Q: The target is L-rhamnose mutarotase from Paenibacillus sp. Soil787: MAILHEHKIEEYERLHNHIPDEIVKQLLEDGYTNVRIYRKGITLIIHMENDEEMRVPNRKPNAAVEDAWHKVTSDCFLQSWEPLSEIFKINDVILYPES

The starting binder is a nanobody, numbered sequentially along its chain: QVQLQESGGGLVQPGGSLRLSCAASGDLSSSANMGWYRQAPGHQRELVAVKSAGPDIYYTESVKGRFTISRDNARKMVYLQMNSLKPEDTAVYYCNAFDKTKRSKYGGGEKYWGQGTQVTVSS

This is the structural model for those sequences.
């Protein structure tokens, strides 16, 4: 969960409507298979899934592009990302194992 | 380095009041956002309130109207006035700072945490 500055709501959404292709490529190469950001008021919720088998070995990140992206997005935060409690996950439910 | 030191925790009856204080020392930027988290036994740490160096404030819903965050930017202090305290407010309260002028290993700014101060509201 993160909290936006109230005057940065539109800027944060604009940034993600024009996310640099290199940022998307780096997320995919780091193994992220699903990244979703939700907003209600100034509150953001992010859901991220990572698959270690999808990670590109020995990836060399473009530090200049990543630093620029993190700078402009972090300028929008009153409070940056903090974990939430996961209270349910259906694939942790074991009904009746067959083997 | 930045250090955060909380004070003002204690034992109080329901309906009572406490004021928490946090002093920042070190090279924390004057533009840093400062706030309070709390953690009850068996629960994950939760955000209570945060204040920018400017006008922006956030409160979690359960404390709105009861808690007030304030700052002294010149002294690098943040305060939490807690009124109408309830047993469910019992937790360790942590001071927090977010400094976007400092780069973390993963980008996005540095987060700093205090050691925590115990607040106990007993019936």
């Amino acid at each position: 969960m993160a909290i936006l500055h109230e005057h940065k709501i539109e800027e944060y959404e604009r940034l993600h409507n024009h996310i640099p292709d290199e940022i998307v490529k780096q997320l995919l190469e780091d193994g992220y298979t699903n990244v979703r950001i939700y907003r209600k008021g100034i509150t953001l919720i992010i859901h991220m899934e990572n698959d270690e088998e999808m990670r590109v070995p020995n990836r060399k990140p473009n530090a200049a592009v990543e630093d620029a992206w993190h700078k402009v997005t972090s300028d929008c935060f009153l409070q940056s990302w903090e974990p939430l409690s996961e209270i349910f996950k259906i694939n942790d439910v074991i009904l009746y194992p067959e083997s | 380095q930045v250090q955060l030191q909380e004070s003002g925790g204690g034992l109080v009856q329901p309906g009572g009041s406490l004021r928490l204080s946090c002093a920042a020392s070190g090279d924390l930027s004057s533009s840093a956002n400062m706030g309070w988290y709390r953690q009850a036994p068996g629960h994950q740490r939760e955000l209570v309130a945060v204040k920018s160096a400017g006008p922006d404030i956030y409160y979690t819903e359960s404390v709105k109207g009861r808690f007030t965050i304030s700052r002294d930017n010149a002294r690098k202090m943040v305060y939490l006035q807690m009124n109408s305290l309830k047993p469910e407010d019992t937790a360790v309260y942590y001071c927090n700072a977010f400094d976007k002028t400092k780069r973390s290993k993963y980008g996005g700014g540095e987060k700093y945490w205090g050691q925590g101060t115990q607040v106990t509201v007993s019936s």

Where do they meet?

A: The site centers on the target's loop from Phe77 to Ser85, flanked by a helix carrying His70, Ser74 and Asp75 and a patch formed by Ile3, His5 and Ile42. All three nanobody CDRs and part of its framework make contact. Every structure and binding outcome here is computed, not measured.

Q: In the first trial, how would you classify phenylalanine 98 to threonine with lysine 100 to tyrosine?

A: Detrimental, by prediction. In the parent sequence, the best design so far, these CDR3 residues rest against the target's Ser80 and Asp75. The variant has no reliable pose, so neither edit can be singled out.

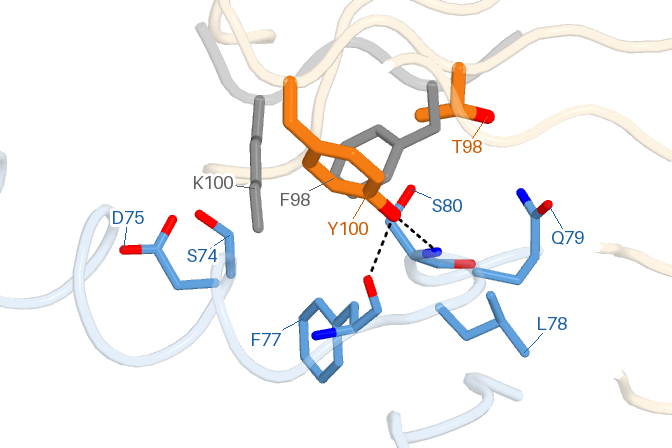
Phenylalanine 98 to threonine and lysine 100 to tyrosine near Ser74 to Ser80, with old side chains gray, new ones orange and target residues blue. Throughout, dashed lines are the polar contacts of just the one model drawn; some don't hold up in repeat predictions, and the text doesn't count them.

Q: Will serine 52 to proline with glycine 107 to histidine let the binder engage more strongly?

A: No, less strongly, as modelled. Ser52 in CDR2 only grazes the target's His5 and Leu78, and Gly107 in CDR3 its His70. The pose becomes uncertain, perhaps because both edits restrict backbone freedom.

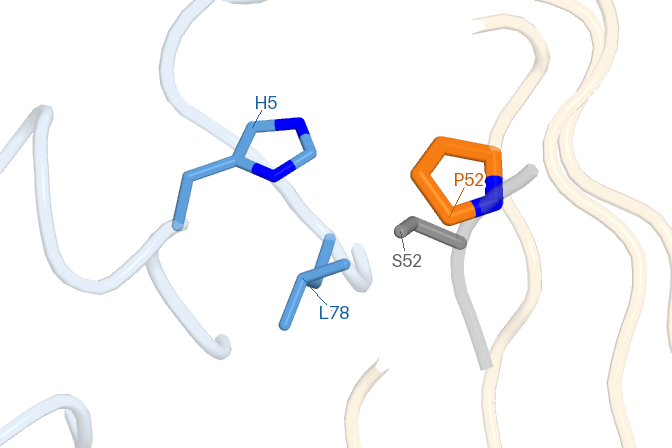
Serine 52 to proline beside the target's His5 and Leu78.

Q: Is the binder improved by phenylalanine 98 to asparagine with tyrosine 106 to aspartate?

A: It appears not; predicted binding hardly changes. Asn98 gives up most of the packing on the target's Ser80, while CDR3 position 106 skims its His70 either way. New hydrogen bonds from the binder's Lys100 to the target backbone may compensate.

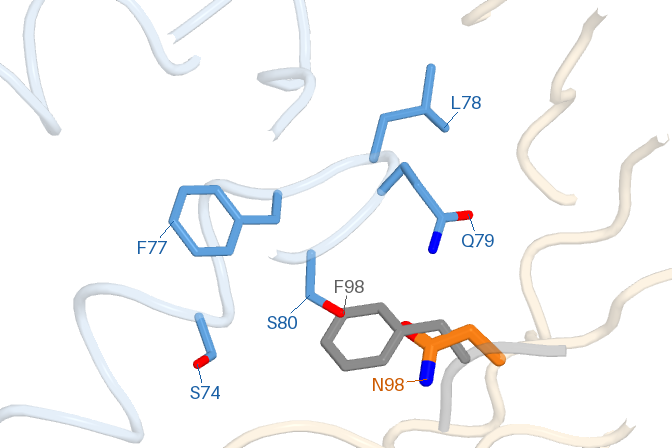
Phenylalanine 98 to asparagine near the target's Ser74 and Phe77 to Ser80.

Q: Does asparagine 33 to valine with tyrosine 58 to arginine improve complementarity?

A: No, computed binding worsens, with no dependable pose. Asn33 in CDR1 hydrogen-bonds to the backbone of the target's Phe77 and Leu78, which a valine side chain cannot do. Tyr58 in CDR2 covers the target's Ile3 and Ile42, unlikely partners for a charge. Either edit could be responsible.

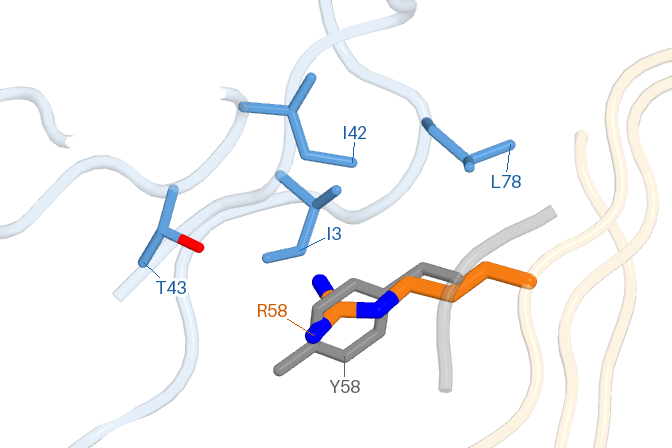
Tyrosine 58 to arginine beside the target's Ile3, Ile42 and Leu78.

Q: Is the variant with serine 104 to glycine and glycine 108 to leucine a poorer binder?

A: No, it is predicted to be better, and becomes the parent sequence. In CDR3, Leu108 adds nonpolar contact with the target's Phe77, as does Phe98, while Gly109 takes over Gly108's backbone hydrogen bond to the target's Ser74. Position 104 makes no lasting contact, though glycine may help the loop adjust.

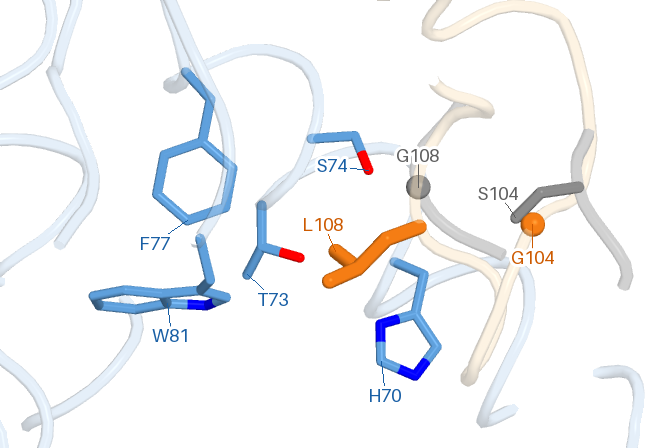
Glycine 108 to leucine and serine 104 to glycine, with the target's His70, Ser74, Phe77 and Trp81.

Q: Would valine 50 to threonine with lysine 100 to asparagine hurt binding?

A: No, the prediction is that it helps, and both edits are kept. Lys100 has a salt bridge with the target's Asp75; Asn100 instead hydrogen-bonds to Ser74's side chain and backbone, which may suit a short amide. Thr50 in CDR2 meets the target's Leu78 just as valine does. The gain comes despite the binder's Arg103 leaving the target's Asp67 for the like-charged Lys71.

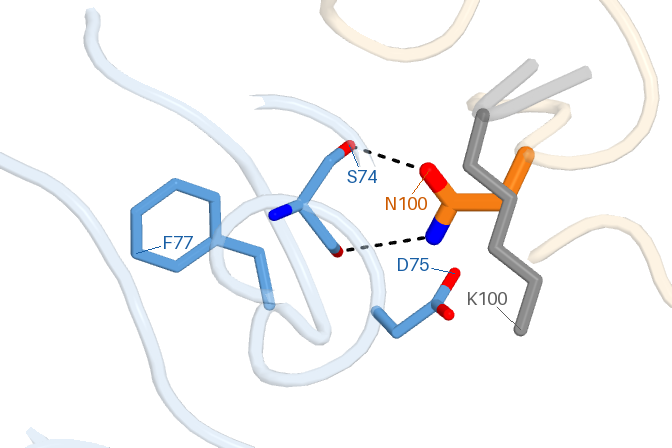
Lysine 100 to asparagine beside the target's Ser74, Asp75 and Phe77.

Q: How would you classify tyrosine 58 to histidine with leucine 108 to tryptophan?

A: Strongly detrimental, by prediction. His58 still meets the target's Ile3 and Ile42, but is smaller and more polar. Trp108 presses on the target helix, which leucine only brushes in this parent. Hydrogen bonds from the binder's Asn96 to Gln79 and Asn100 to the Ser74 backbone disappear, so the bulk may displace CDR3.

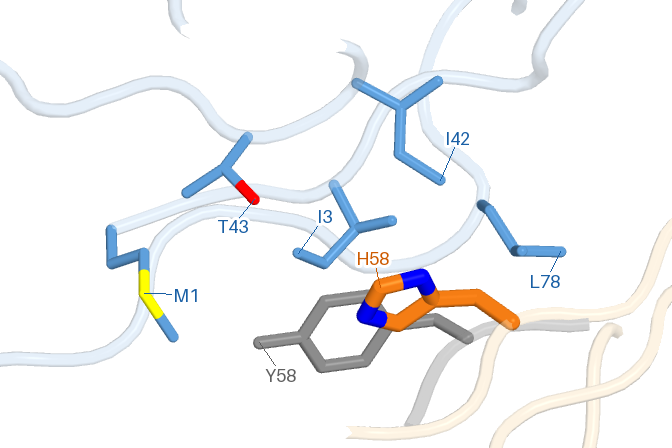
Tyrosine 58 to histidine beside the target's Met1, Ile3 and Ile42.

Q: Will phenylalanine 98 to asparagine with tyrosine 106 to asparagine strengthen engagement?

A: No, modelled binding weakens. Phe98 now lies along the target's Phe77 to Ser80, and Asn98 trades that packing for hydrogen bonds to Gln79 and Ser80. Position 106 loses its backbone bond to the target's His70. The ring may matter more here than in the starting design, where it touches less.

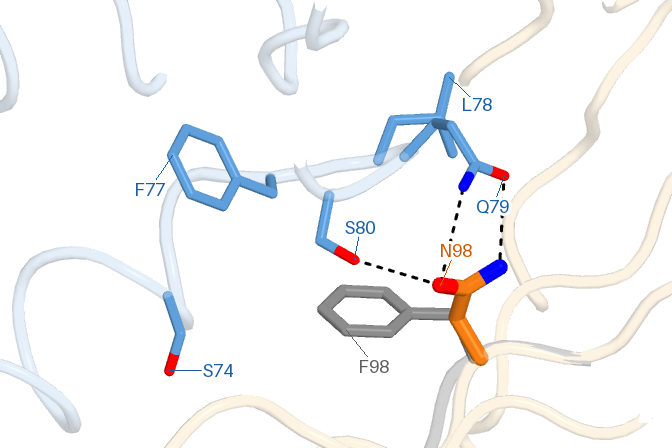
Phenylalanine 98 to asparagine along the target's Phe77 to Ser80.

Q: Is the binder improved by tyrosine 106 to aspartate with glutamate 110 to tyrosine?

A: It appears so, by a large predicted margin, and this becomes the parent sequence. Direct contacts don't explain it: Asp106 loses the bond to the target's His70, and position 110 has no stable contact before or after. The effect may be indirect, since the binder's Arg103 eases away from Lys71, and its Leu108 and Lys111 settle against Phe77 and Glu82.

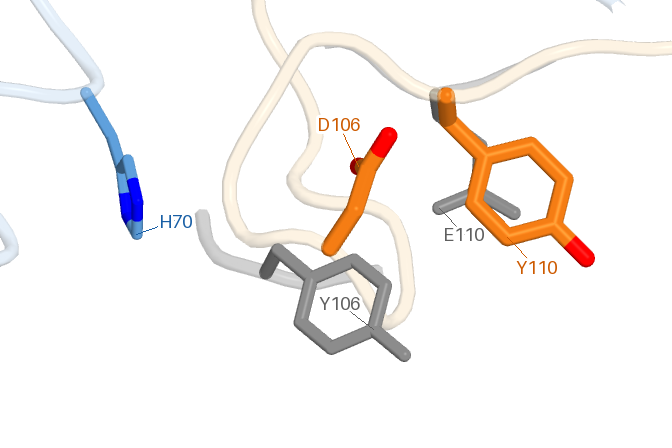
Tyrosine 106 to aspartate and glutamate 110 to tyrosine, with the target's His70.

Q: Does arginine 103 to lysine with aspartate 106 to leucine improve complementarity?

A: No, predicted binding worsens. Both parent residues merely skim the target helix, whereas Lys103 forms a salt bridge with its Asp67 and Leu106 a backbone bond to its His70. The binder's Lys111 stops packing on Glu82, but the contacts leave the decline largely unexplained.

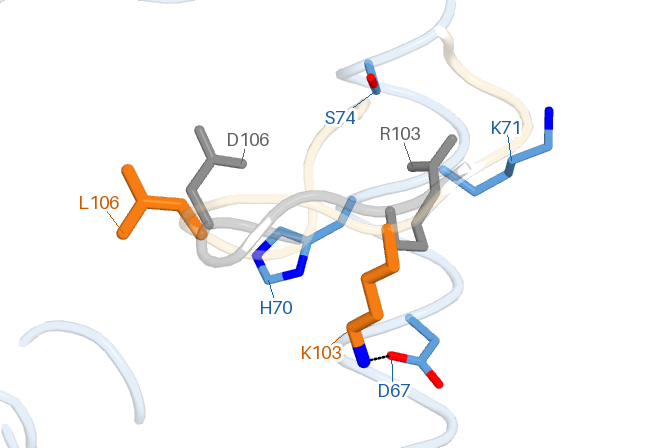
Arginine 103 to lysine and aspartate 106 to leucine near the target's Asp67, His70 and Lys71.

Q: Is the variant with isoleucine 57 to tyrosine and tyrosine 58 to methionine a poorer binder?

A: No, it is computed to be about equivalent, and the parent stays. Position 57 hardly reaches the target either way. Met58 keeps the contact with the target's Ile3 and Ile42, suggesting that a sizeable nonpolar side chain can replace the ring.

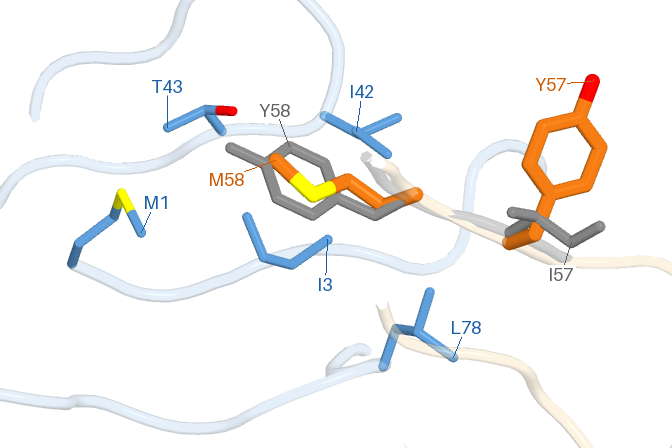
Isoleucine 57 to tyrosine and tyrosine 58 to methionine near the target's Ile3, Ile42 and Leu78.

Q: Would aspartate 56 to serine with leucine 108 to asparagine hurt binding?

A: Yes, it's predicted to hurt badly, and the binder docks differently. Asp56 in CDR2 hydrogen-bonds to the target's His5, whereas Ser56 bonds to its Asp75. Asn108 lies against the target's Trp81, abandoning leucine's place on His70, Ser74 and Phe77. Losing both holds together may let the binder shift.

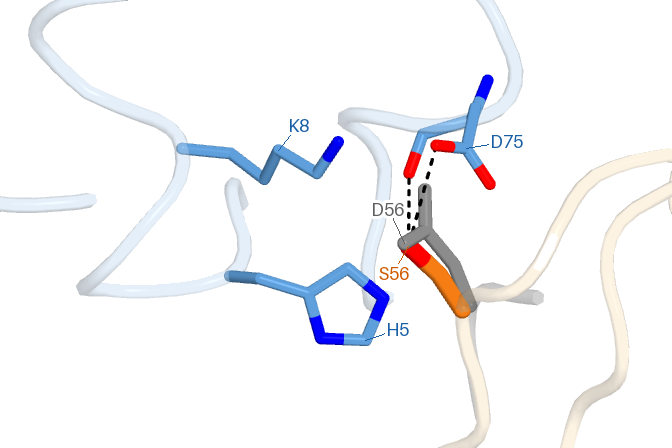
Aspartate 56 to serine in superimposed designs, with the target's His5, Lys8 and Asp75.

Q: How would you classify tyrosine 58 to lysine with asparagine 96 to tyrosine?

A: Strongly detrimental, as computed, with no trustworthy pose. Lysine would bring charge to the target's isoleucines, and tyrosine may be too large for the spot where Asn96 hydrogen-bonds to the target's Gln79. Their effects can't be separated.

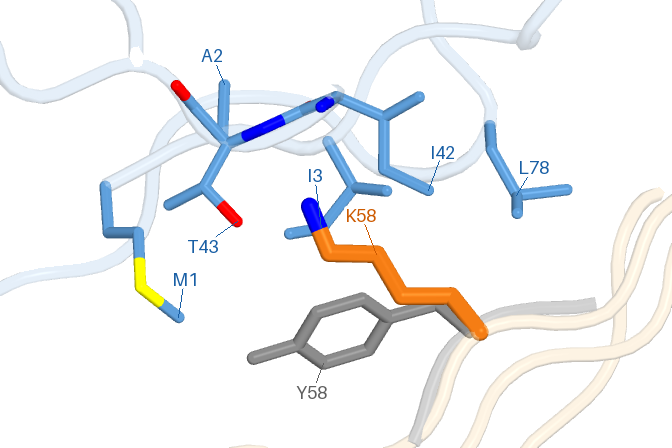
Tyrosine 58 to lysine in superimposed designs, with the target's Ile3, Ile42 and Leu78.

Q: Will serine 31 to glycine with leucine 108 to tyrosine strengthen engagement?

A: No, predicted binding is about as strong, so neither is kept. Position 31 in CDR1 has no persistent contact. Tyr108 retains leucine's partners and extends to the target's Ser80 and Trp81, but the binder's Asp56 nears the like-charged Glu6, possibly offsetting any gain.

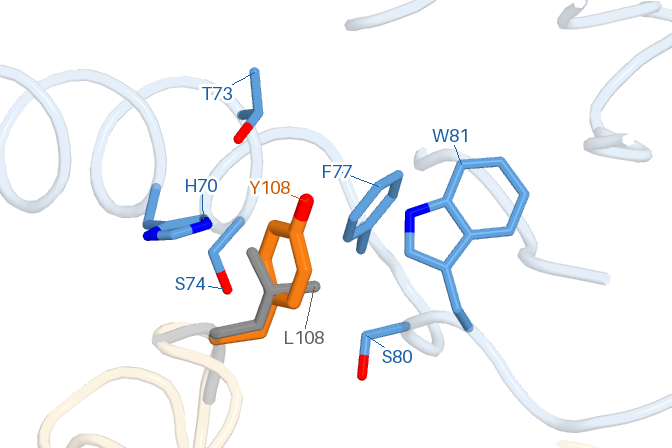
Leucine 108 to tyrosine among the target's His70, Ser74, Phe77, Ser80 and Trp81.

Q: Is the binder improved by asparagine 33 to tyrosine with aspartate 106 to phenylalanine?

A: It appears not; predicted binding worsens sharply and no pose is convincing. Asp106 has little contact to lose, while Asn33 again gives up its bonds to the target's Phe77 and Leu78 backbone. That makes position 33 the likelier cause, though it is never edited alone.

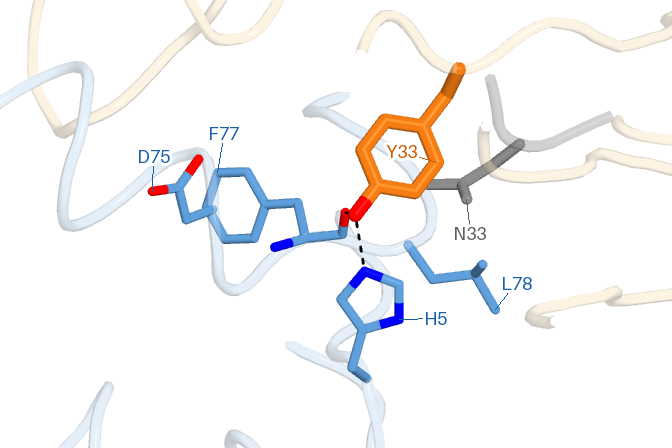
Asparagine 33 to tyrosine near the target's Asp75, Phe77 and Leu78.

Q: Does asparagine 100 to proline with leucine 108 to tyrosine improve complementarity?

A: No, modelled binding worsens. Proline cannot donate Asn100's hydrogen bonds to the target's Ser74, and Tyr108 reaches its Trp81 but leaves Ser74. Since Tyr108 is tolerated alongside Gly31, proline is the probable cause.

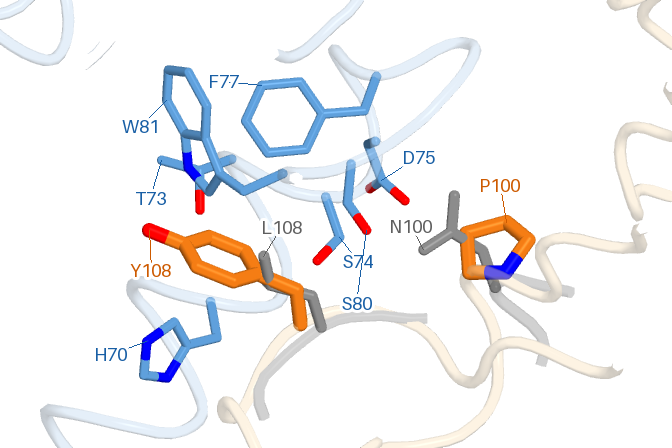
Asparagine 100 to proline and leucine 108 to tyrosine around the target's Ser74, Phe77 and Trp81.

Q: Is the variant with arginine 103 to glutamate and glycine 109 to tyrosine a poorer binder?

A: Yes, far poorer, by prediction. Glu103 puts negative charge near the target's Asp67. Tyr109 leans on the target's Ser74 without glycine's backbone bond, and the binder's Asn100 and Leu108 also lose contacts there. Repulsion and crowding may both contribute.

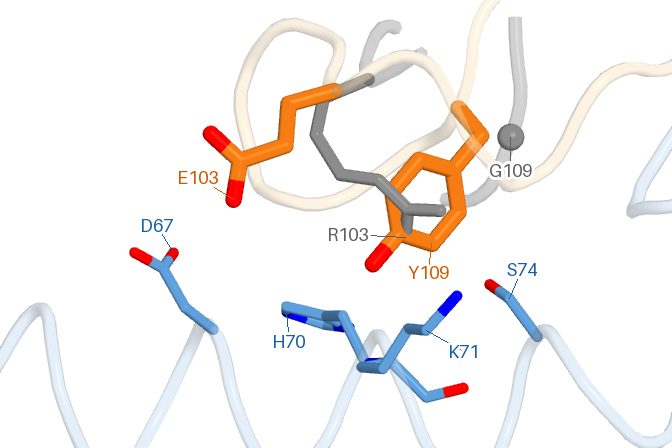
Arginine 103 to glutamate and glycine 109 to tyrosine near the target's Asp67, Lys71 and Ser74.

Q: Which design is best overall?

A: The one carrying Thr50, Asn100, Gly104, Asp106, Leu108 and Tyr110. It is predicted to bind far better than the start, with a confidently modelled interface. Its sequence is: QVQLQESGGGLVQPGGSLRLSCAASGDLSSSANMGWYRQAPGHQRELVATKSAGPDIYYTESVKGRFTISRDNARKMVYLQMNSLKPEDTAVYYCNAFDNTKRGKDGLGYKYWGQGTQVTVSS

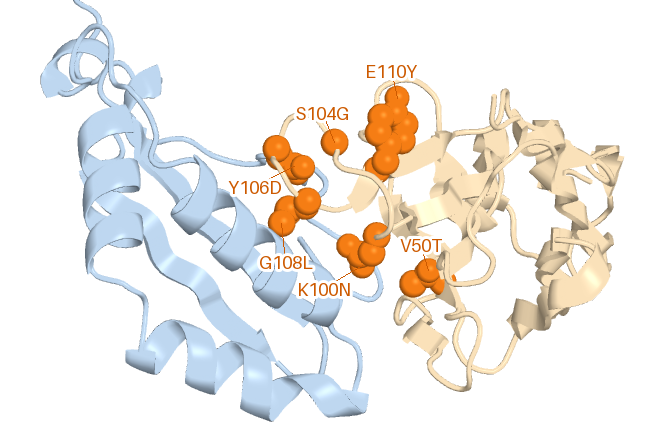
The final complex, with the target pale blue, the binder pale orange and side chains that differ from the start as orange spheres.

Q: What does this target want from a binder?

A: The predictions favor compact polar residues along its loop: Asn33 for the Phe77 and Leu78 backbone, and Asn96 for Gln79, with Phe98 packing alongside. The binder's Arg45 and Lys111, never edited, pair with the target's Glu82, and its Asp56 bonds to His5.

At the target's Ser74, they favor an amide at binder position 100 and glycine at 109. Nonpolar surface suits position 108, leucine or tyrosine against Phe77, and position 58, tyrosine or methionine against Ile3 and Ile42. Asp106 with Tyr110 is favored too, apparently indirectly.

They disfavor positive charge or histidine at 58, tryptophan or asparagine at 108, proline at 100, glutamate at 103, and large rings at 33, 96 or 109. Because all edits come in pairs, each single-position preference remains an inference.